# Editing a nanobody against a Ras-GEF domain-containing protein

The target was a Ras-GEF domain-containing protein from Oedothorax gibbosus.

Target sequence: MPKYLTNMLKNIFPCLNHGTEAGPLVRASPKKYAAQLTIMDFNVLKNITLEEMSNPPFNKENTPNVDAFKDQHNFVTNWAVSEILTFQQAKNRAKLISFFIKLAVELRKINNVNSLVAVLVALRTAAIHRLEKTWDLVPKALKKKFEKMCHLIESDFNMTDLRRLQDEMKTPCLPYIAEYQSDVIRVEEMLKKFPRGEEEKAELYHKQMLNIFRPIEKCQKSNYDHLKKNALIEAYFHVIGEKLDIFKMTAQEQNNFTFKLSKDVEP

Starting nanobody, numbered sequentially along the chain: QLQLVESGGGLVQAGGSLRLSCTASGSIYLMGWFRQGPGKEREFVAVIYWSSGYTYYVDSVKGRFTISRDNAKNTLYLQMNSLKSEDTAVYYCAADPADDLDAADYWGKGTRVTVSS

Predicted starting complex, target first:
């Protein structure tokens, strides 16, 4: 095992896999983790403003809440990938995949689409997808649930199923916002070609931004007071975010690192 | 229902030591110590995975505090050395049971630690 992989695993192993074959997450409650992720996501979402969403080039250096929300999503994805790749035995990786599928089910039940997509994306990464020996050991019923949920993130031209879900879901809810950011870019490009005066462009732009932001504003009205914060899980997430080098890497570095781990555990 | 009983708090001079204990009534997945100083929010101190004994700490107590457990007594410990006045707080034991269907931690009532200069 390369030295850089060994150092990374030392920080993960002591936290998560202390001499048990399956690790602590297999015995953890997916419902507790879904609730904790939802509290964490909402605490950031509630601060996103129309201004941050509506002028990306203009607000490029001043989008702290949008950036934090995207960072939460990416944290969840890399957390799941790193947890699974910690284990040398395929049966233990399969138990972790099973935990994450159950976590996705709980996130769907409480309409946390942001973390739901993050978990589904984690299981669809090249590093995880290629683990044939591991996937063969995942219970068939869970694989079926996973595949059903994955149609939400399967590309069509406009992510139609995901948009329908987010339009239809009732509060309390949390959205995956990348498609709305794409909509902002699309409107901005359309208006560059618009032959009318600047006042008409500004009015149309404002109207379009209100329409794009309205689903986010709906979700910001959510009441999650019924979810109880878990201080031990919060401390765990804080420690892994502070200690693990993967959370300090660029997206390209993360992809390269996790793929190398994947080749190590299943050559 | 999991019950947690803390003990070991008290008054100590700066540079001194105290040992806190927390006895749990049931099966443990994860246990830890939190503290709340005067006029401050509750903060994480240390946590231990019960089965493996792996530990982690907030940076401000590393090298001074040691968390440990005794499986036979179902008891969590916090050895606090080189105490400083900023360590003055109510210390709380928290635990997640091994069979957990609940989103919330269980908490003790707390034990007071006062560090005088």

All structures and binding effects described here were computed, and none was measured.

1. The first design made the edit A103G in the binder's CDR3 loop, where the alanine rested against target K32 and formed a backbone hydrogen bond to target N230. The edit was predicted to improve binding and became part of the parent sequence. The glycine only grazed the target, but binder D96 now packed against target K32, its salt-bridge partner. Removing the methyl group may have let this charged pair settle closer together.

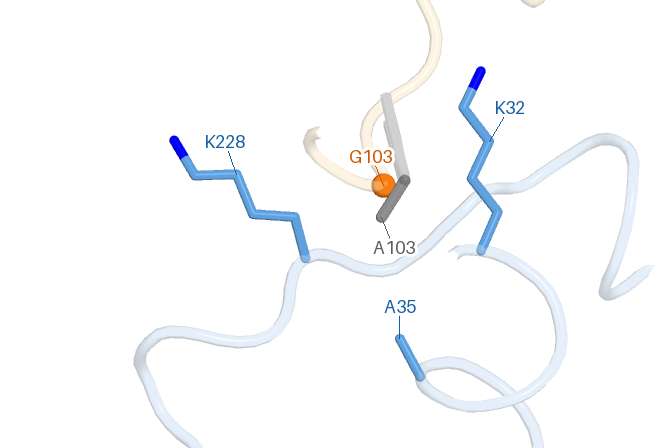
A103G beside target K32, A35 and K228, with the old side chain in gray, the new one in orange and target residues in blue. Dashes in these pictures mark polar contacts in a single prediction; the text goes by what most predictions agree on, which may be fewer bonds.

2. Y54H changed a CDR2 tyrosine that lay against target F13, P14 and C15 and hydrogen-bonded to the F13 backbone. This design scored about level with the parent sequence, which was retained. Histidine still covered target P14 and C15 and formed its hydrogen bond with the C15 backbone instead. The smaller polar ring apparently did much the same job.

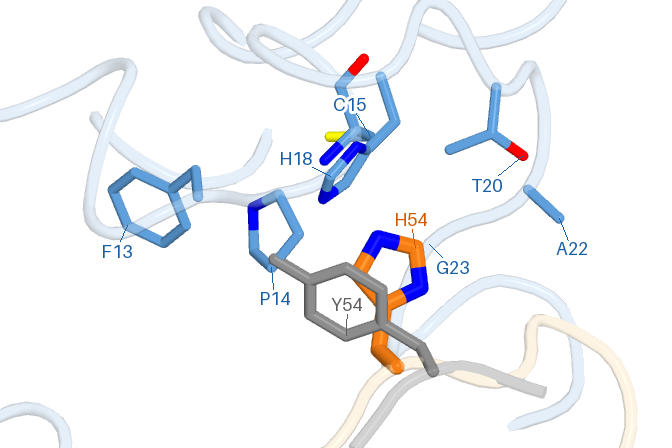
Y54H with target F13, P14, C15 and H18.

3. Near the end of CDR3, D105W replaced an aspartate that touched target N230 and accepted a hydrogen bond from the backbone of target A231. The design was predicted to bind far more weakly and was set aside. No reliable bound arrangement emerged, so the tryptophan's contacts were unknown. Aspartate is well suited to capping the exposed backbone amides at the start of a helix, and a bulky indole probably removed that interaction while crowding the site.

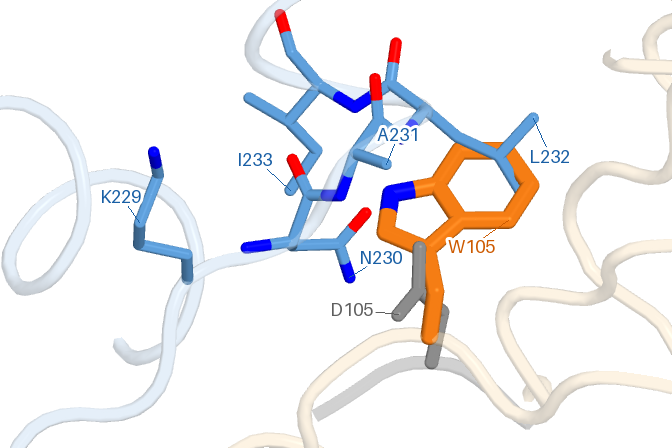
D105W laid onto the parent sequence's pose, near target N230, A231 and L232.

4. G103E put a glutamate in place of the CDR3 glycine, which only brushed target K32, Q36 and K228 to N230. It scored below the parent sequence, so glycine stayed. The glutamate reached target A35 and hydrogen-bonded to the backbone of target K228, while its own backbone bonded to target N230. Binder D102 gained a backbone hydrogen bond to target K32, but binder Y56 lost its packing against target Y236. The longer side chain may have shifted the binder, trading useful aromatic contact for less valuable polar ones.

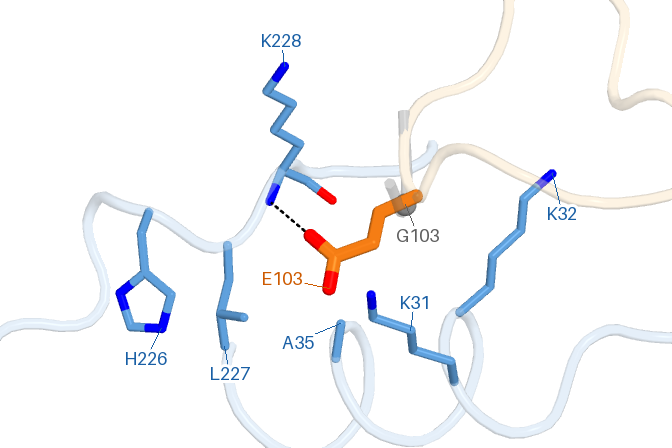
G103E among target K31, K32, A35 and K228.

5. The next design, Y54T+D96E, altered two binder loops. In CDR2, Y54 contacted target F13 to C15; in CDR3, D96 formed a salt bridge with target K32 and a hydrogen bond with target N230. Together the edits were predicted to impair binding severely, and neither was kept. The binder could not be placed with confidence. Glutamate's extra carbon may have spoiled a precise polar fit, or threonine may have covered too little surface, but the two effects could not be separated.

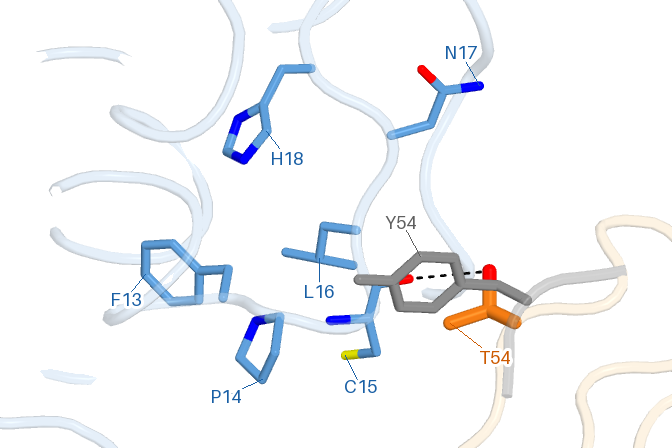
Y54T with target residues F13 through H18.

6. Y49I+Y54T exchanged two CDR2 tyrosines for smaller, branched residues. Binder Y49 had rested on target P24, and Y54 on target F13, P14 and C15. The pair scored far below the parent sequence and was dropped. With no dependable model of the complex, lost ring packing against the two prolines was only a plausible explanation. Y54T was shared with the previous design, but neither design tested it alone.

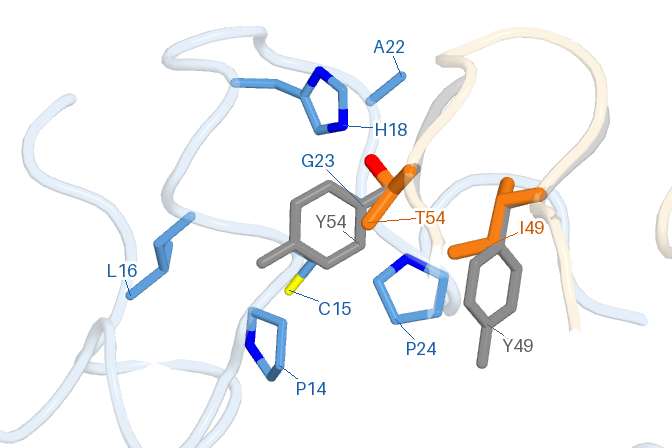
Y49I+Y54T laid onto the parent sequence's pose, near target P14, C15, H18 and P24.

7. G32Y+A94Y introduced tyrosines on neighbouring strands of the binder, at the bases of CDR1 and CDR3. Binder A94 packed against target L232, which G32 just reached. Much weaker binding was predicted, and the parent sequence stood. The bound arrangement was uncertain. The two small residues probably formed the floor of a hollow for the target leucine, and either ring might have filled it.

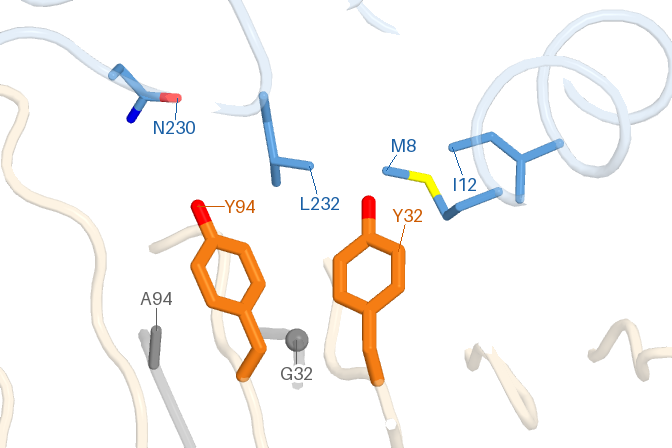
G32Y+A94Y with target M8, I12, N230 and L232.

8. Y54F removed the hydroxyl from the CDR2 tyrosine that contacted target F13 to C15 and bonded to the F13 backbone. Predicted binding was essentially unchanged, and the edit was not carried forward. Phenylalanine kept target P14 and C15, left F13, and picked up H18, G23 and P24. The hydrogen bond seemed dispensable, perhaps because the ring found other packing along this stretch of the target.

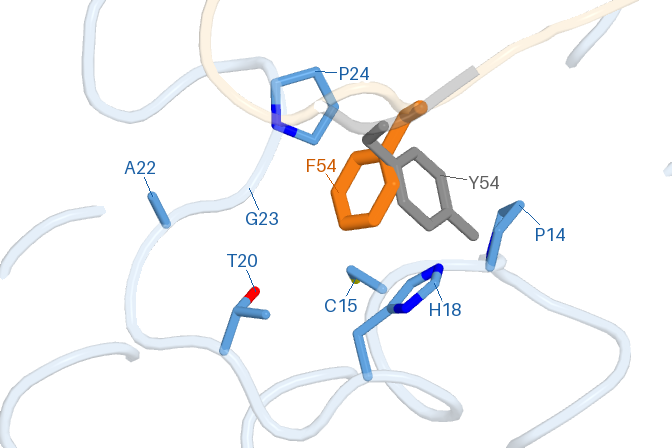
Y54F beside target P14, C15, H18, G23 and P24.

9. Y49F made the same chemical change at the start of CDR2, where the tyrosine leaned on target P24. This design was predicted to bind far more tightly and became the parent sequence, now carrying A103G+Y49F. The phenylalanine touched both P24 and Y236 of the target, spanning a loop and a helix. New packing also appeared between binder Y29 and target Y33, binder L30 and target I233, and binder S52 and target G23. Burying a hydroxyl without a partner is costly, so removing it likely let the binder sit more snugly on this largely nonpolar patch.

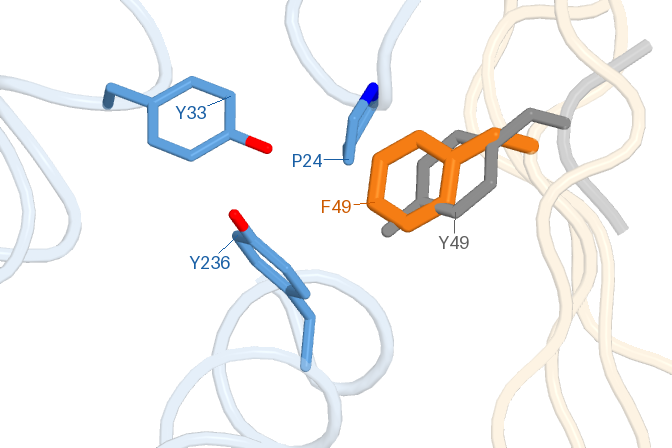
Y49F with target P24, Y33 and Y236.

10. G32V added a branched side chain at the base of CDR1, where glycine made only glancing contact with target L232. The design scored far below the parent sequence and was discarded. It yielded no trustworthy placement on the target. Since even valine was poorly tolerated, the glycine's value probably lay in the room it left for the target leucine.

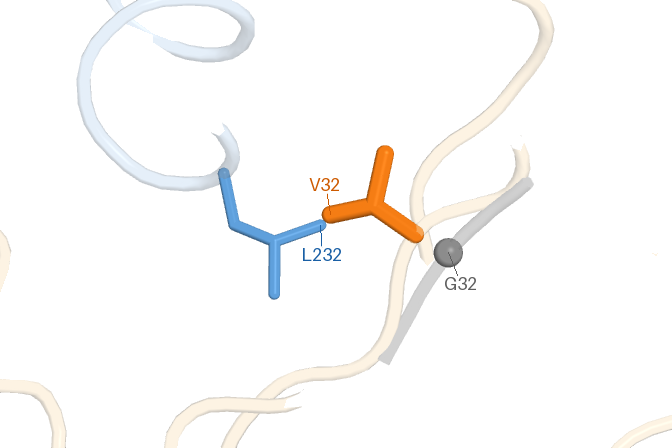
G32V laid onto the parent sequence's pose, next to target L232.

11. L30S+Y54I combined edits in CDR1 and CDR2. Binder L30 packed against target L232 and I233, while Y54 now lay against target H18 and P24 and hydrogen-bonded to H18. The combination was predicted to improve binding, and both edits joined the parent sequence. Serine scarcely reached target L232, isoleucine settled on target C15 and G23, and binder D96 lost its packing on target K32 while keeping the salt bridge. These contacts did not readily explain the gain. Isoleucine may have suited the target loop, or serine may have eased crowding, but neither could be credited alone.

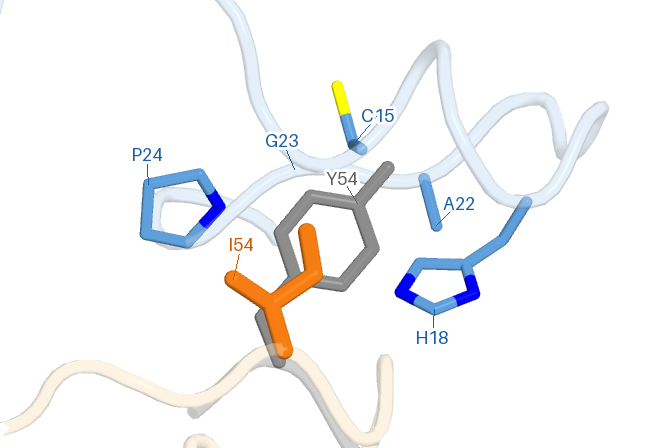
Y54I among target C15, H18, G23 and P24.

12. M31Y replaced a methionine at the end of CDR1 that hardly touched target L232. The edit was predicted to impair binding and was left out. Tyrosine made no closer contact, but the CDR3 contacts changed: binder L101 gained a backbone hydrogen bond to target S29, binder D102 gained packing and a salt bridge with target K31, and binder G103 lost a backbone hydrogen bond to target N230 that was present in the parent sequence. The larger residue may have nudged CDR3 into a less favorable shape.

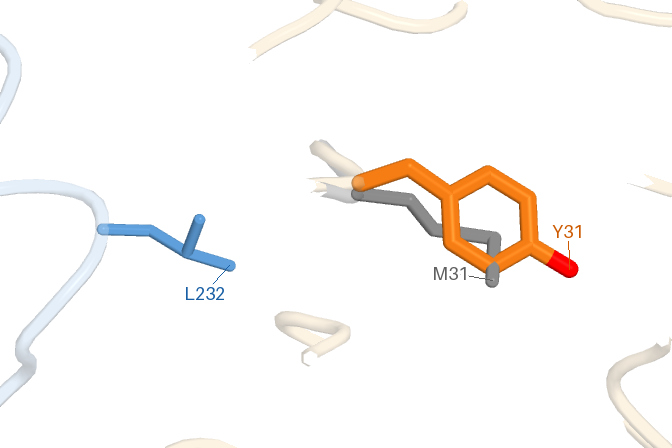
M31Y and target L232.

13. A95L enlarged a residue at the base of CDR3 that also only skimmed target L232. It scored about the same as the parent sequence, so alanine remained. Leucine was equally peripheral, although binder Y57 gained a backbone hydrogen bond to target K243. This side chain probably pointed away from the interface, where extra bulk mattered little.

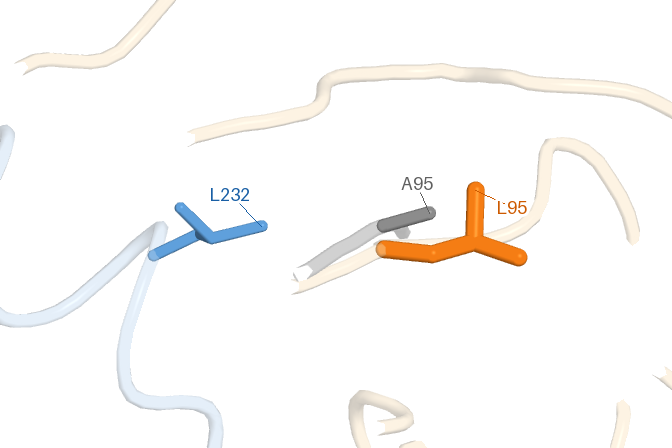
A95L and target L232.

14. F49V shortened the CDR2 residue that bridged target P24 and Y236. The design was predicted to bind much more weakly, and phenylalanine was kept. Valine reached only target P24; binder Y29 also lost its packing on target Y33, and binder Y56 on target I240. Taken with the tyrosine comparison, this suggested that the site needed a ring's reach without a polar tip.

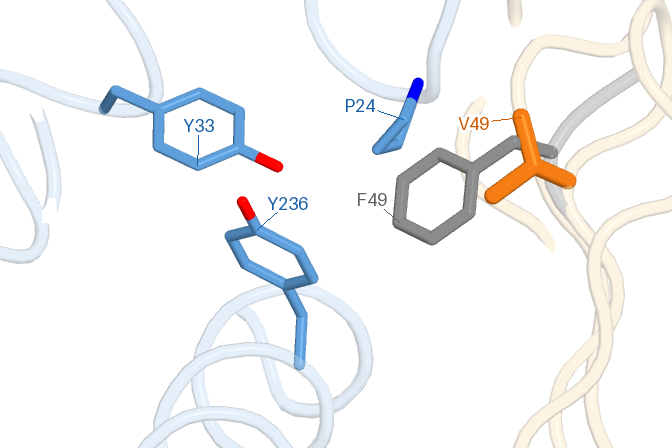
F49V with target P24, Y33 and Y236.

The best design overall was design 11, which carried L30S+Y49F+Y54I+A103G. It scored far above the starting nanobody, and its interface was modelled with confidence.

Final sequence: QLQLVESGGGLVQAGGSLRLSCTASGSIYSMGWFRQGPGKEREFVAVIFWSSGITYYVDSVKGRFTISRDNAKNTLYLQMNSLKSEDTAVYYCAADPADDLDGADYWGKGTRVTVSS

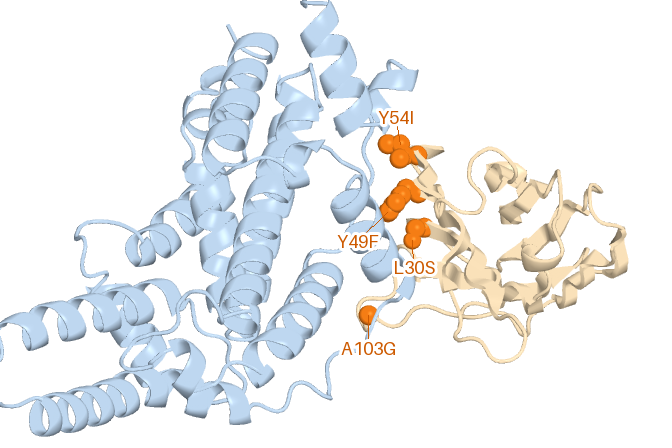
The final complex, with the target in pale blue, the binder in pale orange and the side chains that differ from the start as orange spheres.

Against this target, the predictions favored a nonpolar binder face along the helix that includes A231 to I240, supplied by binder F34, F44, V47, Y56, A94 and W107. Phenylalanine at binder position 49, linking target P24 and Y236, gave the largest predicted gain, while binder Y29 engaged target P24 and Y33. Polar anchors surrounded this face: binder D96 met target K32 and N230, binder D105 met the backbone of target A231 and L232, and binder D59 met target K243. Glycine was preferred at binder positions 32 and 103. Position 54 accepted tyrosine, histidine or phenylalanine, and isoleucine did well alongside S30.

The predictions disfavored a hydroxyl or a short side chain at binder position 49, added bulk where target L232 sat, tyrosine at 31, glutamate at 103 and tryptophan at 105. Y54T, D96E, Y49I and A94Y appeared only in poorly scoring pairs, so their individual effects remained uncertain. Overall, close nonpolar fit and room for target L232 seemed to matter more than extra hydrogen bonds or salt bridges.